Client: What is the target?

Consultant: A bacterial mRNA interferase, a type of enzyme that cleaves messenger RNA.

Client: Here is its sequence: MERGEIWLVSLDPTAGHEQQGTRPVLIVTPAAFNRVTRLPVVVPVTSGGNFARTAGFAVSLDGAGIRTTGVVRCDQPRTIDMKARGGKRLERVPEAIMDDVLGRLATILT

And here is the starting nanobody, with both chains numbered sequentially: QVQLQESGGGLVQPGGSLRLSCAASGTGASLNDMGWYRQAPGKERELVASIYGGDLIYYAESVEGRFTISRDNVKNTLYLQMNSLKPEDTAMYYCRDEDSGSWGQGTQVTVSS

Structure prediction before any mutation:
Amino acid sequence: MERGEIWLVSLDPTAGHEQQGTRPVLIVTPAAFNRVTRLPVVVPVTSGGNFARTAGFAVSLDGAGIRTTGVVRCDQPRTIDMKARGGKRLERVPEAIMDDVLGRLATILT
Amino acid sequence: QVQLQESGGGLVQPGGSLRLSCAASGTGASLNDMGWYRQAPGKERELVASIYGGDLIYYAESVEGRFTISRDNVKNTLYLQMNSLKPEDTAMYYCRDEDSGSWGQGTQVTVSS
Repeated sequence: MERGEIWLVSLDPTAGHEQQGTRPVLIVTPAAFNRVTRLPVVVPVTSGGNFARTAGFAVSLDGAGIRTTGVVRCDQPRTIDMKARGGKRLERVPEAIMDDVLGRLATILT
Repeated sequence: QVQLQESGGGLVQPGGSLRLSCAASGTGASLNDMGWYRQAPGKERELVASIYGGDLIYYAESVEGRFTISRDNVKNTLYLQMNSLKPEDTAMYYCRDEDSGSWGQGTQVTVSS
């Protein structure tokens, strides 16, 4: 598992405003961390809904030249056990998308 | 509120085929992020097939090559074509809108000789 990979995985169970369902997620943690911990931090991808409330934390994948479409929800970083959840690797995002996502995460965390 | 209704289940012999339908209606109903799940008696509900953004398709290993998920955006209906059915495919089948978390009520598929 490497930073920039998109995996398909179930995020359930969830509660309240947490992003639910089986959907693509983007790995944001580096490979060395993921290998040691087995617990990557991911951000969910969604194709639905109006994100006006979170618009500053949404990174569009549309037009990025990849198969996965929709927006990366940088407001919901989440630690998951990808293997235990039966995740399946789909593809990688372009470096420019990954840089944008990391920049938005930095505004939340710092 | 998204409302989902499955149909097309039934009794079929091994090797047979069925096509399940999931009609979506209500406010915010779309077929962008949809899944088919199944639950056999005494087992946990499991993902069988999913479609994301109308383009990315996943199949569980146990059904790959036999089942096909598709959608008709004009009819607002999700389909699961099930071919080469086996007794272990016997289950209640549910469609789910992954965005809203809404479930249908399910349709029974029974495969026995």

Which site are we discussing?

Consultant: It includes target strand residues L8, T22 to P24, T46, K88 and L90, and loop residues D12, Q19 to G21, S47 to G49 and R67 to T69. None of these binders has been made or assayed, so all structures and binding effects are predictions. Each variant is compared with the incumbent, the best design so far.

Client: What does R96G do in the binder's CDR3?

Consultant: The starting design has no reliable pose, so R96 has no assignable partner. The variant underperforms in silico. It is also unplaced, leaving no contacts to explain why.

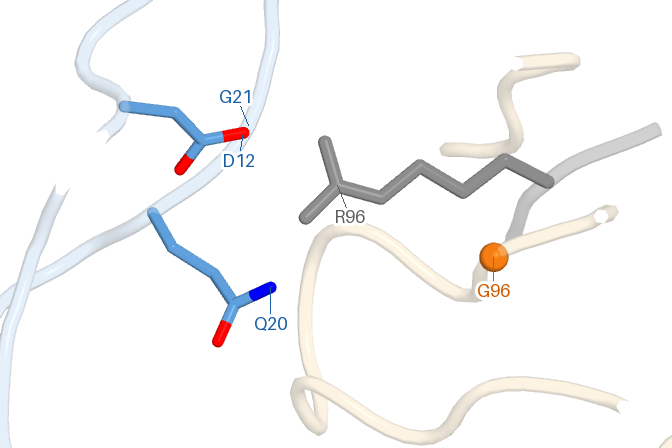
R96G near target D12, Q20 and G21, with the old side chain gray, the new one orange and target residues blue. Each close-up shows one of several predicted models, with close polar atoms joined by dashes; some don't hold up in repeat predictions, and the text doesn't count them.

Client: And L56S, in CDR2?

Consultant: What L56 touches is likewise unknown. The variant ties with the incumbent in silico, and swapping a greasy side chain for a small polar one leaves the pose unsettled.

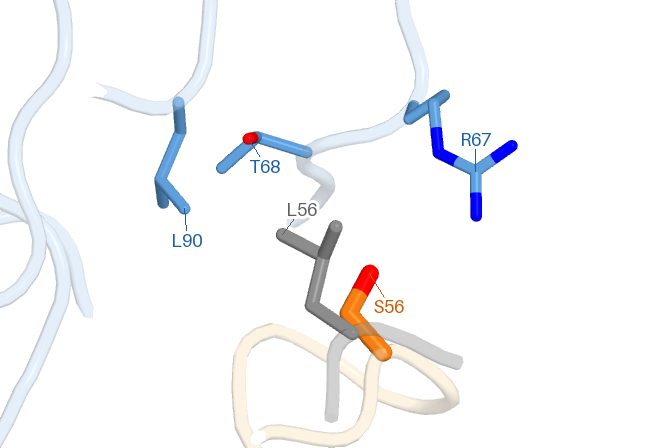
L56S with target R67, T68 and L90.

Client: What about S50R, also in CDR2?

Consultant: This replaces a small serine, with no known partner, by a long cation. It underperforms in silico, and no dependable pose emerges.

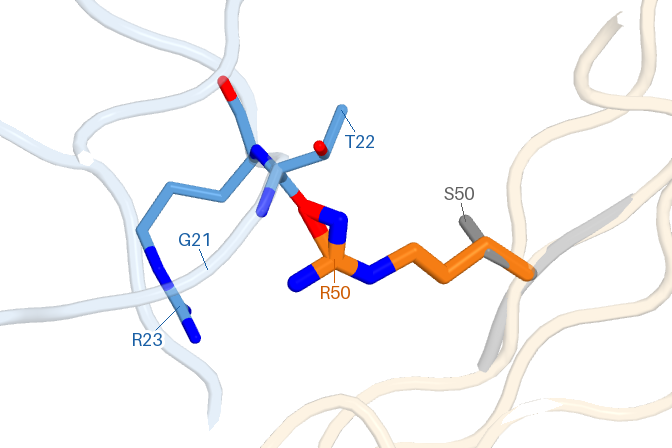
S50R with target G21, T22 and R23, the old binder laid onto the new pose.

Client: Suppose CDR3 takes D99W?

Consultant: An acid with no established contacts becomes a bulky aromatic. In silico, the variant underperforms, and its placement stays too uncertain to suggest a cause.

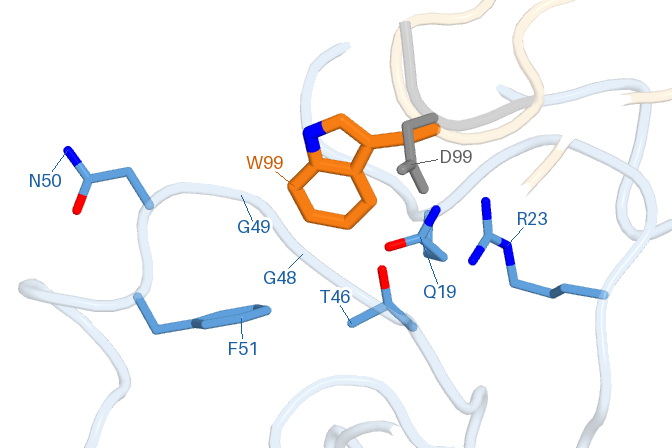
D99W with target Q19, R23, T46 and G48 to F51.

Client: Next door, E98H?

Consultant: E98 has no defined contacts either. Histidine underperforms in silico. It removes a negative charge, but without a trustworthy pose I cannot say whether that matters.

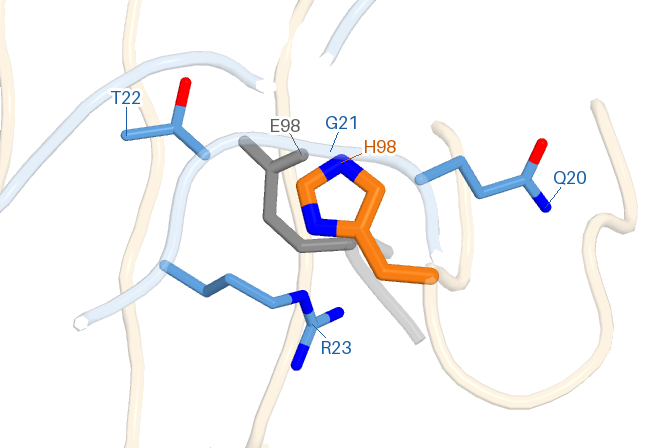
E98H with target Q20 to R23.

Client: How does Y52R fare in CDR2?

Consultant: The tyrosine's partners are undetermined. Trading its ring for a positive charge underperforms in silico, and the binder remains unplaced.

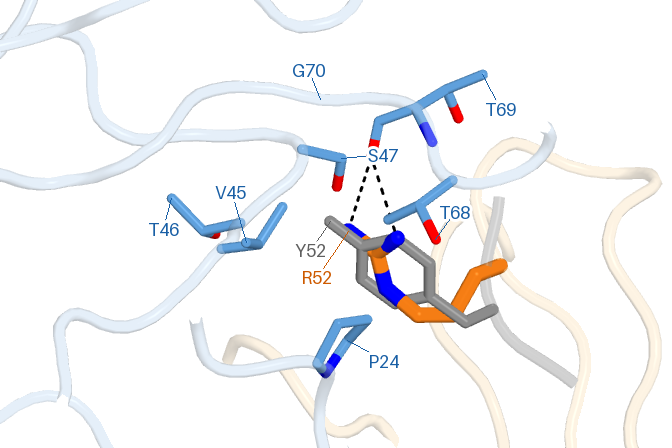
Y52R with target P24, V45 to S47 and T68 to G70.

Client: And E98W?

Consultant: This replaces the same unplaced glutamate with a larger ring. Like histidine, tryptophan underperforms in silico without settling the pose. The position may prefer an acid or dislike rings.

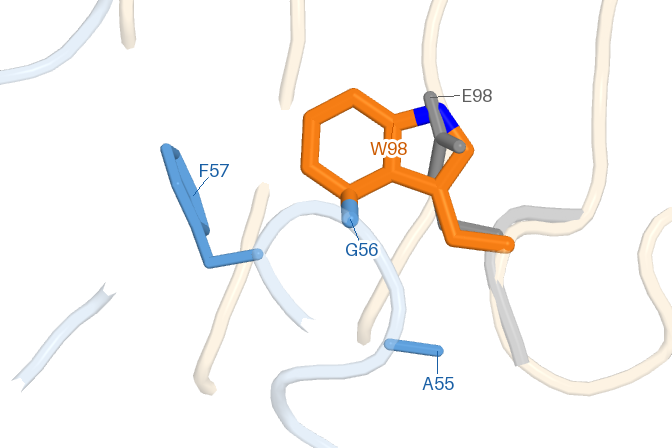
E98W with target A55, G56 and F57, the old binder laid onto the new pose.

Client: What happens with N32M, in CDR1?

Consultant: N32 has no identifiable partner. The variant outperforms the start in silico by a wide margin and becomes the incumbent. A credible pose appears, with M32 resting against target S47. A flexible, nonpolar side chain may help seat CDR1 on that loop, though one contact hardly explains so large a change.

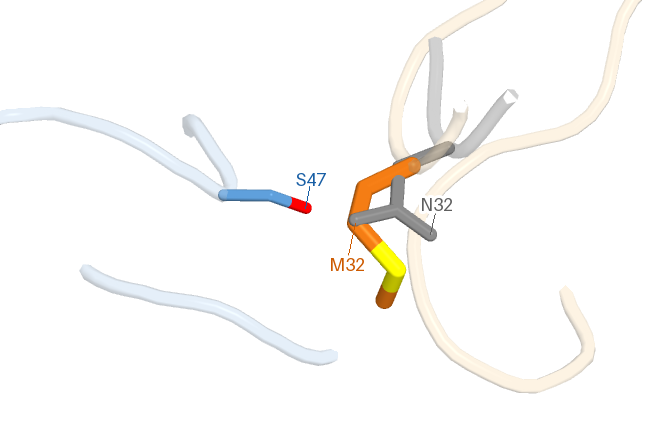
N32M with target S47.

Client: What if that position then takes M32D?

Consultant: The methionine lies against target S47. Aspartate underperforms badly in silico, and the pose becomes unreliable again. Both asparagine and aspartate are short and polar, suggesting that this position needs reach or nonpolar surface.

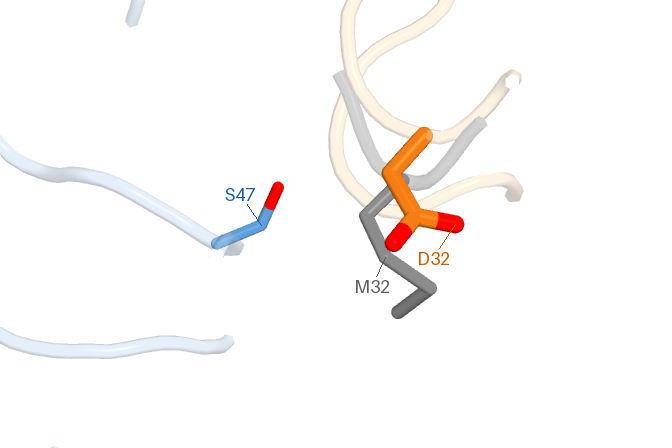
M32D with target S47.

Client: How about D55G, in CDR2?

Consultant: D55 only grazes target R67. This variant outperforms the incumbent in silico and is carried forward, giving N32M/D55G. G55 has no persistent target contact, but binder D99 gains a salt bridge to target R23. Glycine's backbone freedom may let the binder settle differently.

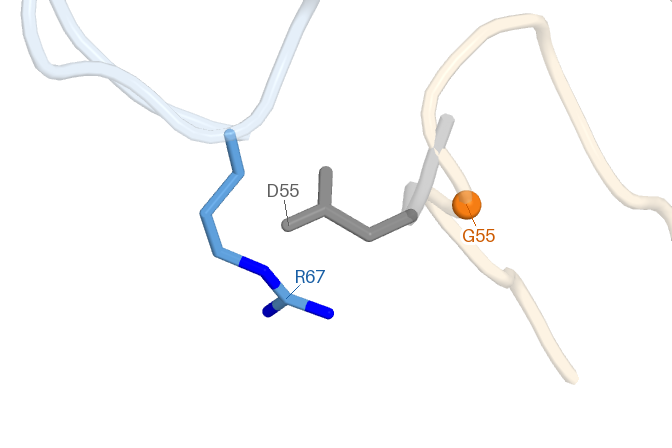
D55G with target R67.

Client: What does D33S do in CDR1?

Consultant: D33 forms a salt bridge with target R23 and hydrogen bonds to target S47, including its backbone. Serine underperforms heavily in silico. It keeps a hydrogen bond to S47 but loses the backbone bond and the bridge, while binder D99 loses its bond to target T46. The carboxylate probably anchors two parts of the site at once, which a neutral hydroxyl cannot match.

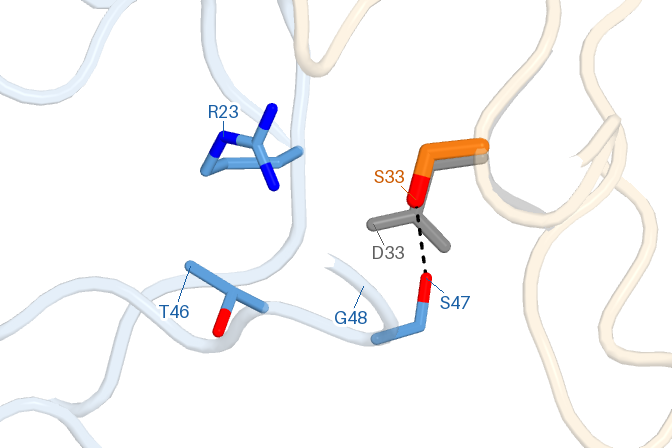
D33S with target R23 and T46 to G48.

Client: And D99E?

Consultant: D99 bridges to target R23, hydrogen bonds to T46 and the G48 backbone, and packs against G48. Its own backbone bonds to target Q20. Glutamate outperforms it in silico, making N32M/D55G/D99E the incumbent. E99 gives up the G48 hydrogen bond, keeps the rest and adds one to target Q19. The extra methylene may position the polar tip more comfortably.

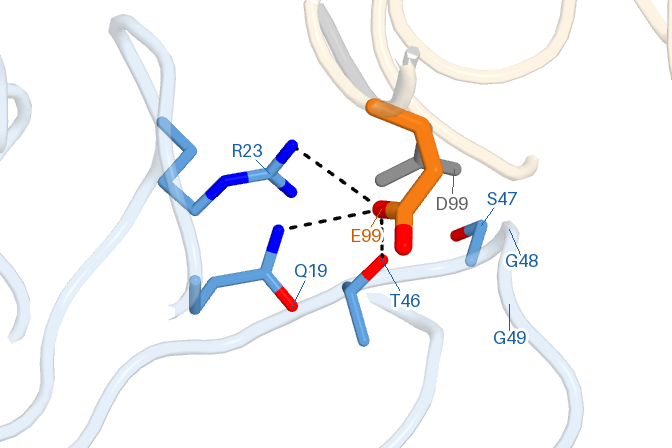
D99E with target Q19, R23 and T46 to G49.

Client: From there, what about E99N?

Consultant: E99 contacts target Q19, Q20, R23, T46 and G48. Asparagine comes out about level in silico, so E99 stays. N99 makes only hydrogen bonds to target R23 and T46. Apparently neither the charge nor the longer reach is essential, and the contacts do not explain why asparagine matches glutamate when aspartate falls short.

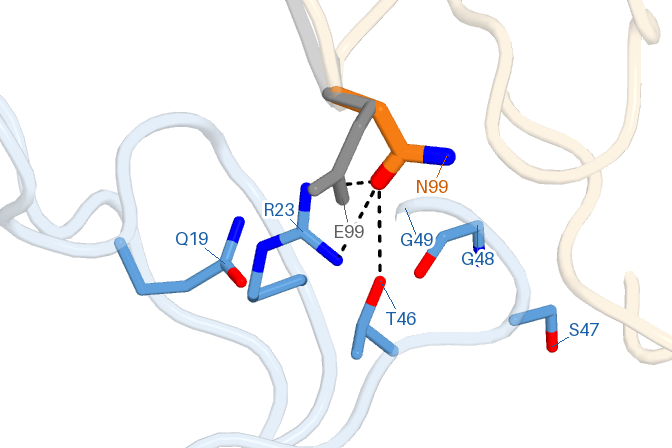
E99N with target Q19, R23 and T46 to G49.

Client: How does L56N compare?

Consultant: L56 now packs against target R67 and T68. In silico, the variant underperforms by a long way. N56 hydrogen bonds to the R67 backbone, but the leucine's packing is gone, and binder Y52 stops packing against target T22. Nonpolar contact here probably steadies CDR2. Serine may have cost nothing earlier because that design had no settled interface to lose.

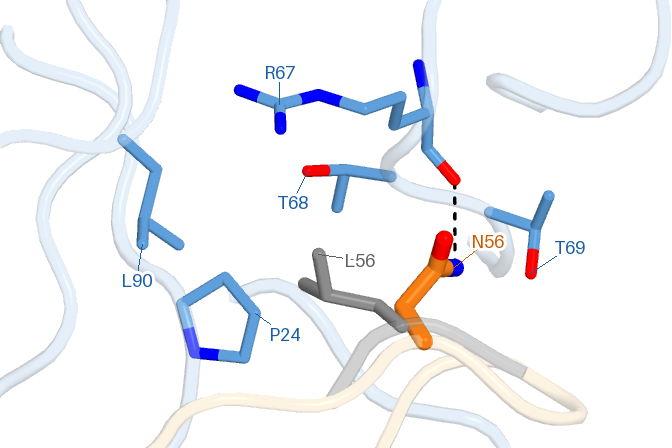
L56N with target P24, R67 to T69 and L90.

Client: What about E98D?

Consultant: E98 lies against target G21 and T22 and hydrogen bonds to the T22 backbone, while its own backbone bonds to target R23. Aspartate underperforms sharply in silico. It retains the G21 and R23 contacts but loses both with T22, and binder E99 loses its backbone bond to target Q20. The charge is unchanged, so length probably matters. With histidine and tryptophan also trailing earlier, glutamate's particular reach and shape seem preferred.

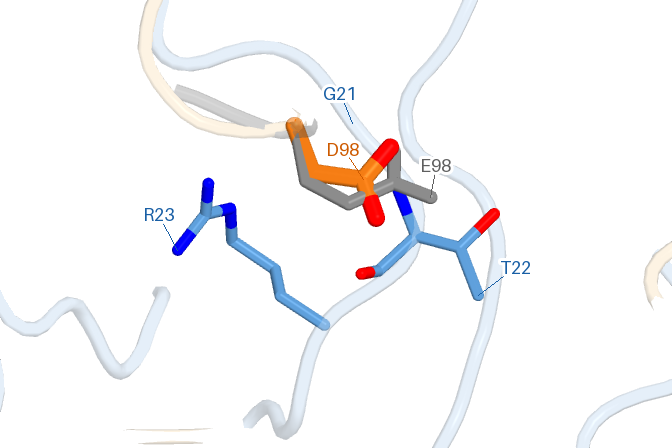
E98D with target G21, T22 and R23.

Client: And G53H, in CDR2?

Consultant: G53 just brushes target S47 and T69. The variant substantially underperforms in silico. H53 packs against S47 and bonds to T69 through both side chain and backbone. However, binder D33 loses its bond to the target S47 backbone, and binder E99 its bond to target Q19. The ring may wedge the surfaces apart, disturbing more useful contacts than it adds.

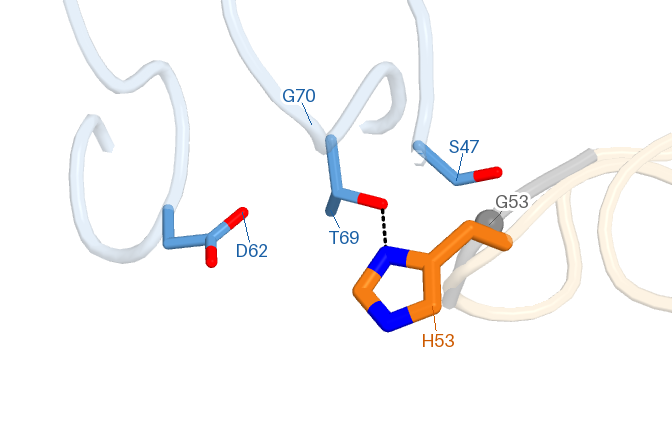
G53H with target S47, D62, T69 and G70.

Client: What does S100L do in CDR3?

Consultant: S100 hydrogen bonds through its backbone to target Q20. Leucine neither outperforms nor underperforms in silico, so serine stays. L100 makes the same bond, which plausibly explains why the side chain matters little.

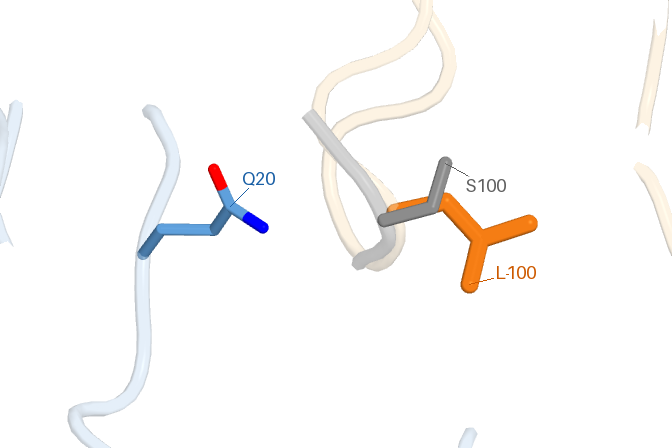
S100L with target Q20.

Client: Which design is best overall?

Consultant: N32M/D55G/D99E, which far outperforms the start in silico and has a confidently predicted interface. Its sequence is: QVQLQESGGGLVQPGGSLRLSCAASGTGASLMDMGWYRQAPGKERELVASIYGGGLIYYAESVEGRFTISRDNVKNTLYLQMNSLKPEDTAMYYCRDEESGSWGQGTQVTVSS

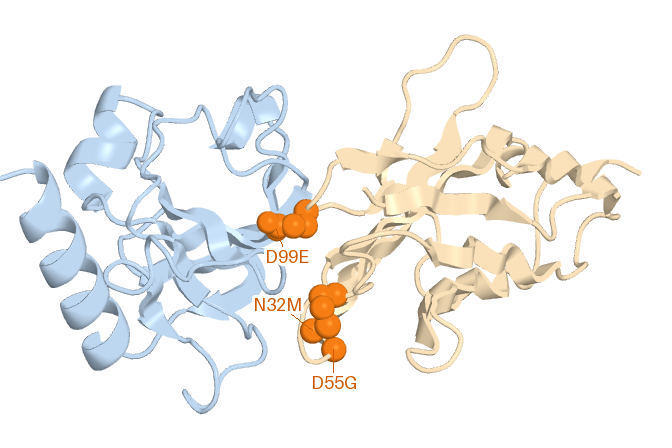
The whole final complex, with the target pale blue, the binder pale orange and side chains that differ from the start as orange spheres.

Client: So what does this target want from a binder?

Consultant: The predictions favor polar contacts around target R23, flanked by packing. Binder position 33 wants an acid linking target R23 and S47, and position 98 wants glutamate's reach to target T22. At binder position 99, glutamate and asparagine do about equally well, each bonding to target R23 and T46. Packing comes from binder M32 against target S47 and binder L56 against target R67 and T68. Glycine is favored at binder positions 53 and 55, while 100 accepts serine or leucine.

In the final model, binder Y52 also covers target L8 and T22 to P24, and binder R96 forms a salt bridge with target D12. Both are worth keeping, though their substitutions predate a reliable pose. Binder Y37 bonds to target T22, G54's backbone to target T69, and Y58 packs against target L8 and K88, but none of these three was varied.

The predictions argue against short polar residues at binder positions 32 and 56, removing the acid at 33, shortening 98, bulk at 53 and, more tentatively, arginine at 50 or large rings at 98 and 99. A new hydrogen bond is a poor trade if it unsettles the contacts around it.